# Tuning a minibinder against an Acidobacteriota phosphatase

Our target is a protein of the low molecular weight phosphatase family, from Acidobacteriota. The site is built mostly of loops, with a few helical residues at its edges.

The target sequence: MVRLTILFVCIGNSCRSPMAEAIARVLGGTMVDARSAGISPLGWVSEQTIDTLEALGYPSAGLSSKGLDEVDLGGVDIVLSLLGDRGLDHVPHSIGGRRDAWVITDPFGEDDEVYREVARELEHRIRALLSEESDLELFST

We start from a helical minibinder of 69 residues: MTKKELIDELKEDIKKFQKENPGYSFEEAILEVALEYADKFALFMKSKKNFDDEEKLRFAKYILYLILL

Predicted complex (target, then binder):
């Protein structure tokens, strides 16, 4: 069974990318190795991120705020900037795999409803991504 | 005050700092001004979190990239 390794990148690794990691871990199950990092990590995962994930049924254990130099970059199949294309300018090209970008609202400093909206957007996009990868894997053999 | 209003105020202060301190690079100017905003941003969020000096620096670097991106 081939695992798909996805690295989600935001600025602080406090809100968007830990949320995406947790969601992808559940939605992908054993088929996905989800990781996250920040361009400039804040050093903690927001309590609102953790609370939002728990309310939606996504475990938050093991999430951390860390830099690109603090995460295993080997074997990455997809680098996903949550900052649009400009975020990719700050991710080393030496990381293998394809590079993609989503524009995801930064919920830091916003109300809980904004955190929930971001989580649902990430759910939608991650489901779409995983569906496409499953179809490609099915037809590649 | 909204998050947008706070960010706009920060940007104006960076412009003022650059005029007054032409020896600083753009990135250096952002960091200097953003350090002053760390506690104001925490207060805006109605957070009980008190930032120590290391957390303020991490926040200032976060703001640097928020502005650059």

A script chooses the swaps, all in the binder, and each mutant is compared with the running best. Every structure, and every gain, loss or tie, is a computed estimate rather than a measurement.

## R to K at position 58, L to K at 68, L to F at 69

This mutant scores below the starting design. At the binder's tip, L69 rests against target I11 and R86 and hydrogen-bonds to R86 through the backbone. F69 reaches further, to target I39, L83, G87 and H90, but loses that bond. K58 only grazes target L42, where R58 packed, while K68 keeps its backbone bond to R86. Touching more of the target evidently guarantees nothing.

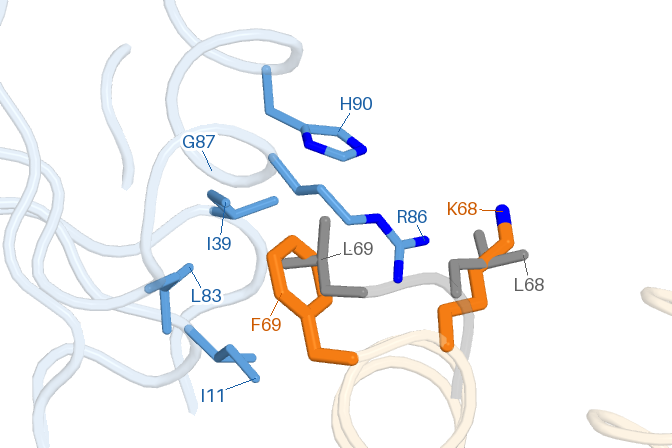
The swaps to F69 and K68 near target I11, R86 and H90, with old side chains gray, new ones orange and target residues blue. Throughout, dashed lines are the polar contacts of just the one model drawn; only those that persist from model to model count as bonds in the text.

## K to S at position 61, L to V at 66, L to E at 69

Computed binding holds about level, so we keep the starting design. E69 trades packing for a salt bridge to target R86 and a hydrogen bond to H90, and S61 bonds to target S40. V66 remains peripheral, and L68 loses its backbone bond to R86. Gains and losses may cancel.

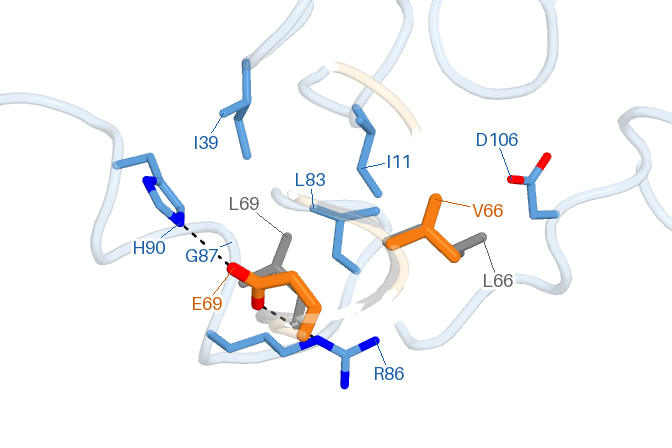
The swaps to E69 and V66, with target I11, R86, H90 and D106.

## F to Y at position 41, R to D at 58, K to I at 61

The mutant scores far below the running best. Originally F41 meets target F108, R58 lies on L42, and K61 brushes S40. Now the binder cannot be placed reliably, so we have no new contacts to explain the drop.

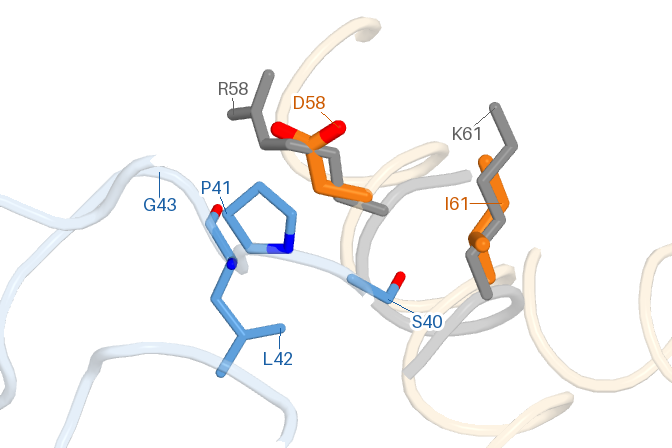
The swaps to D58 and I61 beside target S40 through G43.

## F to W at position 44, L to F at 68

These swaps are expected to reduce affinity. The binder's F44 only skims target G109, whereas its W44 packs against F108 and G109. F68 keeps the backbone bond to target R86. Elsewhere, K3 gains a salt bridge to target D106 while Y62 loses its hydrogen bond there, so the larger rings may shift how the binder sits.

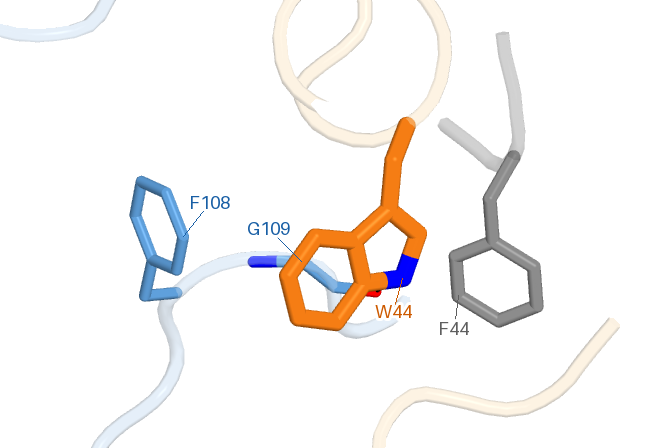
The swap to W44 in the binder, with target F108 and G109.

## K to T at position 61, Y to V at 62

Computed binding goes down. Y62, on the third helix, spans target I11, L42 and F108 and hydrogen-bonds to D106. Valine, shorter and without a hydroxyl, keeps only I11 and L42. Since T61 brushes target S40 just as lysine did, losing the tyrosine is the likelier cause.

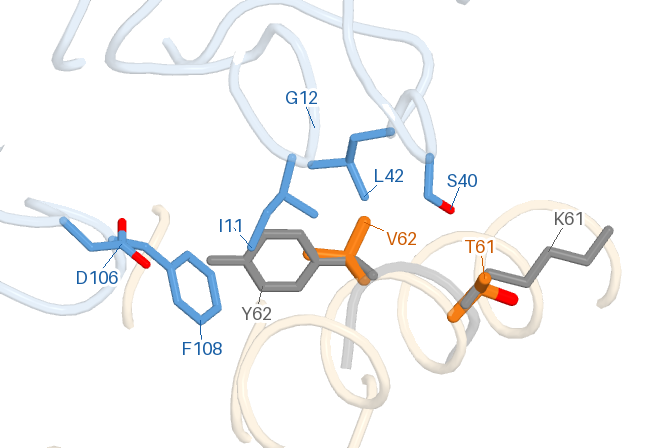
The swaps to V62 and T61, with target I11, S40, L42, D106 and F108.

## M to S at position 45, L to W at 69

We see a large fall in computed binding. S45 keeps methionine's contact with target F108 but not with G109. W69 spreads onto target L83, G87 and H90, bonding to the L83 backbone in place of R86. As with phenylalanine, a ring at the tip may suit this spot poorly, though serine could share the blame.

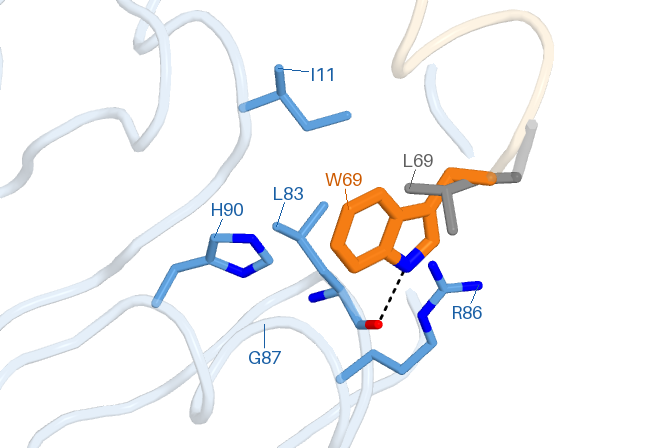
The swap to W69, with the old binder overlaid on the new pose, near target L83, R86 and H90.

## M to A at position 45, K to L at 49

This pair scores about even with the starting design, which stays. A45 still reaches target F108, and the binder's F44 takes over the contact with G109. Neither residue at 49 engages the target steadily. Methionine's length appears dispensable.

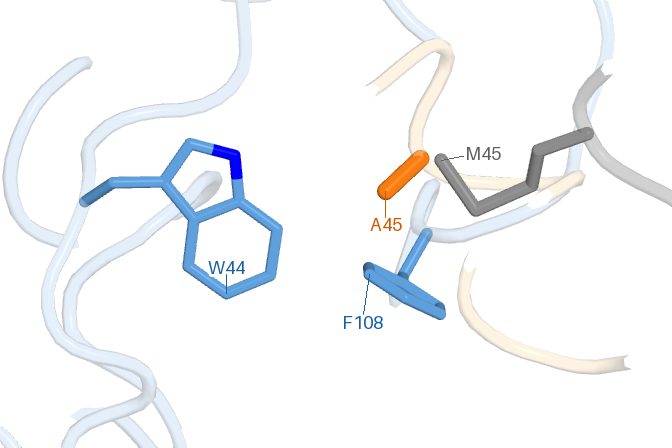
The swap to A45, with the old binder overlaid on the new pose, beside target W44 and F108.

## Y to W at position 65, L to I at 66, L to I at 68

Predicted affinity is essentially unchanged, and nothing carries forward. W65 covers the same target patch as tyrosine: I11, I39, S40 and H90. That suggests either broad ring can serve. I66 stays marginal, and I68 preserves the backbone bond to target R86.

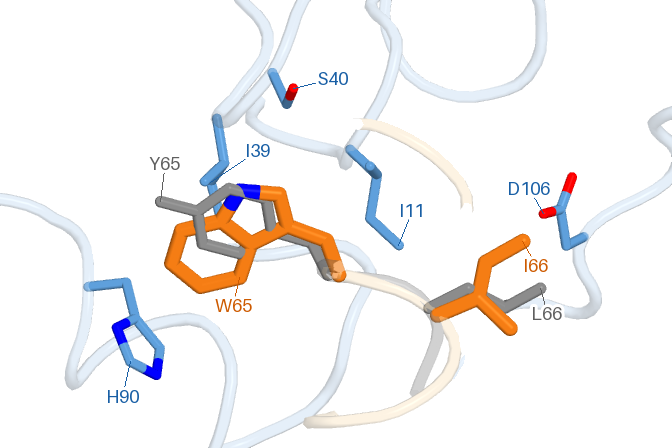
The swaps to W65 and I66, with target I11, I39, S40, H90 and D106.

## F to L at position 41, F to P at 59, Y to P at 65

Computed binding drops steeply. F41 and F59 both met target F108, and Y65 covered the patch around I11, but the mutant has no trustworthy placement. Proline lacks the backbone hydrogen a helix needs, so two prolines plausibly disrupt the third helix.

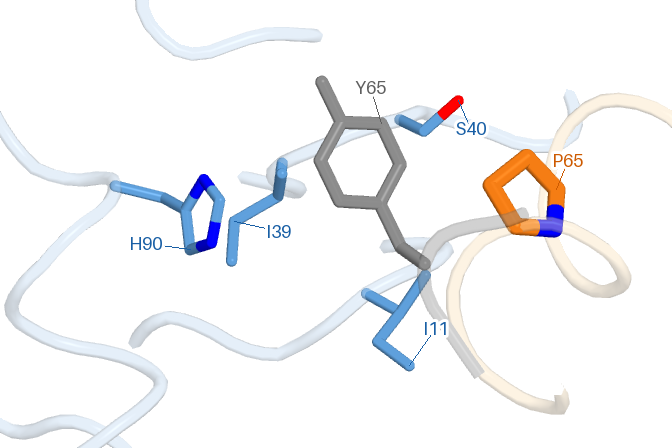
The swap to P65, overlaid on the earlier design's pose, with target I11, I39, S40 and H90.

## K to I at position 3, F to L at 59

This mutant scores above the starting design and becomes the running best. K3 hydrogen-bonded to the target backbone at D106 and F108 and lay against F108 and E110; I3 simply packs on F108 and G109. L59 meets target L42, where F59 met F108. The binder's K46 also picks up target Q48. Compact nonpolar side chains may fit these greasy surfaces better, but we cannot divide the credit.

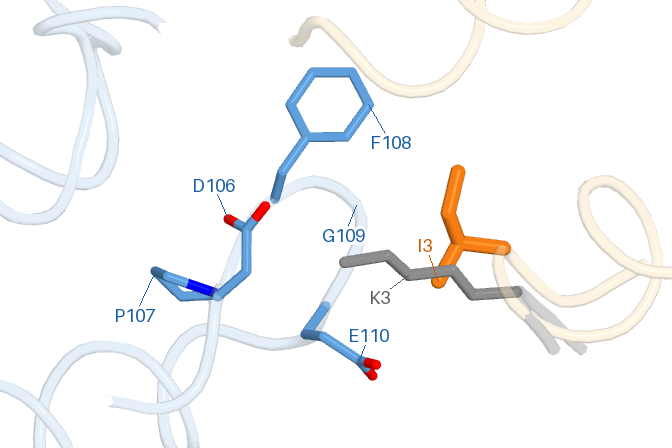
The swap to I3 beside the target loop from D106 to E110.

## R to K at position 58, Y to I at 65, L to F at 69

The combination is expected to reduce affinity sharply. Of the patch Y65 covered, I65 retains only target I11. F69 leaves I11 and picks up target L83 and G87, while position 58 makes only glancing contact either way. The shrunken footprint at 65 probably matters, although K58 and F69 also appeared together in an earlier decline.

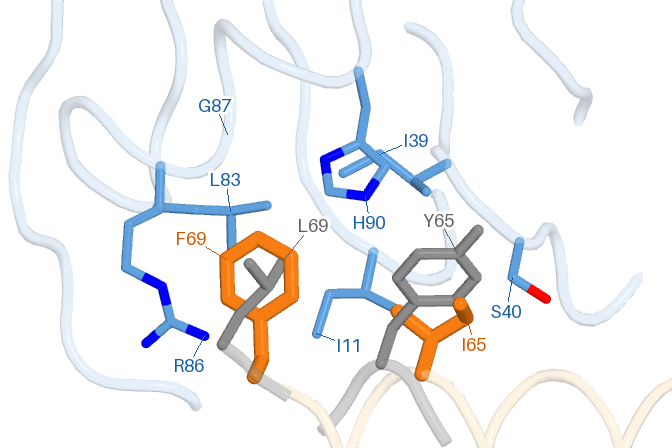
The swaps to F69 and I65, with target I11, I39, S40, R86 and H90.

## I to L at position 3, K to R at 48, L to P at 69

Here the score lands far below the running best. L3 keeps isoleucine's contacts, but R48 lets go of target W44, which K48 lay against. P69 hardly reaches target R86, where leucine packed on I11, R86 and H90. Loosening both ends of the site could explain the fall.

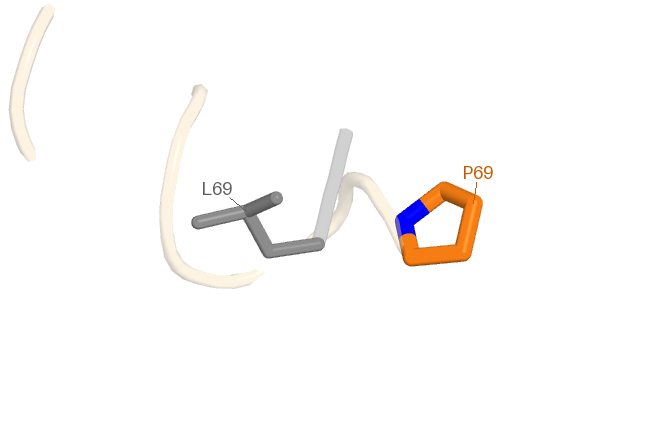
The swap to P69, with the old binder overlaid on the new pose and no target residue near enough to draw.

## L to V at position 59, L to K at 68

Computed binding stays about the same, and the running best stands. V59 only skims target L42 and W44, where leucine packed on L42. New polar contacts may compensate: binder K46 with target D51, and binder R58 with the L42 backbone. K68 keeps the bond to target R86, which needs no particular side chain.

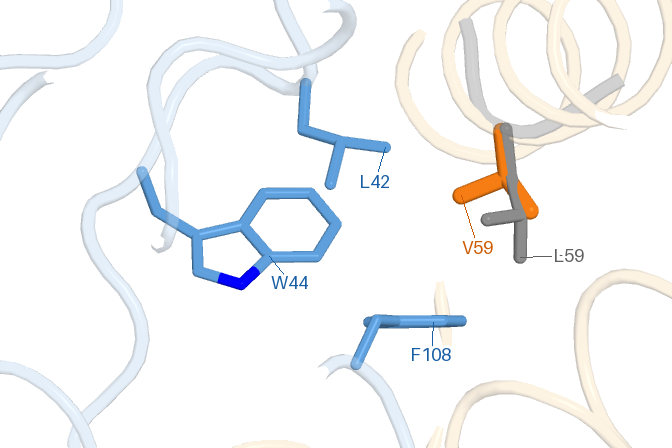
The swap to V59, with target L42, W44 and F108.

## A to I at position 38, M to T at 45, S to R at 47

Computed binding goes up, and all three swaps carry forward. T45 keeps methionine's contacts with target W44 and F108. S47 lay against target E47, whereas R47 lies on W44; arginine's long, flat-ended side chain often suits a tryptophan ring. Position 38 has no steady target contact before or after, so any contribution from it is presumably indirect.

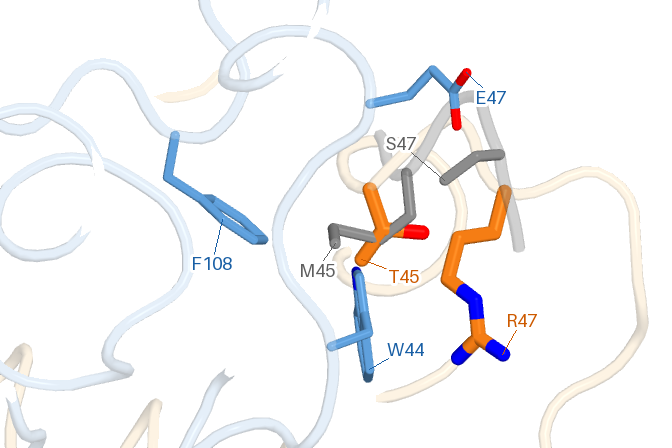
The swaps to T45 and R47, with target W44, E47 and F108.

## T to D at position 45, R to G at 47, K to I at 61

These changes are expected to reduce affinity greatly. D45 adds a hydrogen bond to target W44 but puts a charge against two aromatic rings, W44 and F108, which may be costly. G47 gives up arginine's packing on W44, and the binder's Y62 loses target F108. I61, like lysine, just brushes target S40.

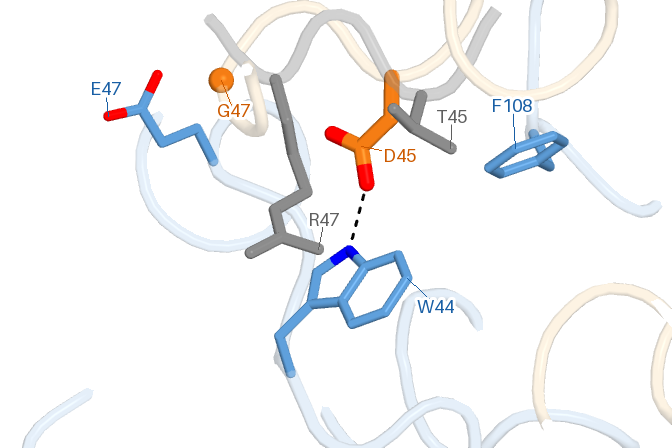
The swaps to D45 and G47, with target W44, E47 and F108.

## K to M at position 46, R to F at 47, F to D at 51

The mutant scores below the running best. K46 leaned on target Q48, and R47 and F51 on target W44. None of their replacements makes steady contact, suggesting that this binder loop contributes, though we cannot say which residue matters most.

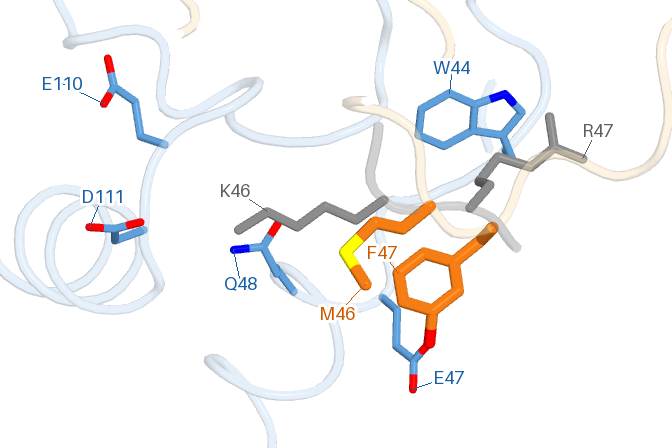
The swaps to M46 and F47, with target W44, E47, Q48, E110 and D111.

## D to E at position 13, L to Y at 66

This pair is expected to enhance affinity, and we keep both swaps. L66 only grazed target I11 and D106, while the longer Y66 packs against D106. The binder's F44 and L59 also settle onto target F108. Position 13 has no steady target contact in either form, so tyrosine is the likelier contributor, though it is never tested alone.

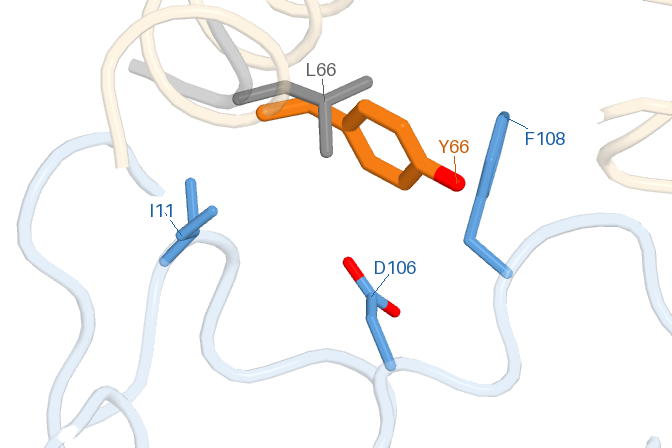
The swap to Y66, with target I11, D106 and F108.

## What this target wants

That last mutant is the overall best, scoring far above the start with a confidently predicted interface: MTIKELIDELKEEIKKFQKENPGYSFEEAILEVALEYIDKFALFTKRKKNFDDEEKLRLAKYILYYILL

It carries I3, E13, I38, T45, R47, L59 and Y66.

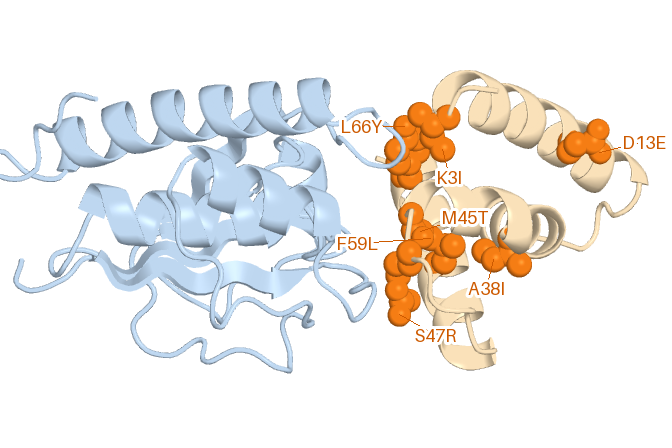
The final complex, with the target pale blue, the binder pale orange and side chains changed from the start as orange spheres.

The predictions favor mostly nonpolar cover around target F108, supplied by binder I3, F44, T45, L59, Y62 and I63. They favor tyrosine at 62, bridging target I11, L42 and F108 while bonding to D106, with Y66 packed against D106 too. Position 65 suits a broad ring, tyrosine or tryptophan, over target I11, I39, S40 and H90.

At one edge, the predictions favor R47 and F51 against target W44, K46 against Q48, and R58 along L42. At the other, the backbone at 68 and 69 bonds to target R86; 68 accepts several side chains, and 69 suits leucine or perhaps glutamate.

They disfavor rings or proline at 69, proline in the third helix, smaller aliphatic side chains at 62 or 65, a charge at 45, and stripping the loop that meets target W44. Because swaps always come in groups, each of these preferences remains an inference.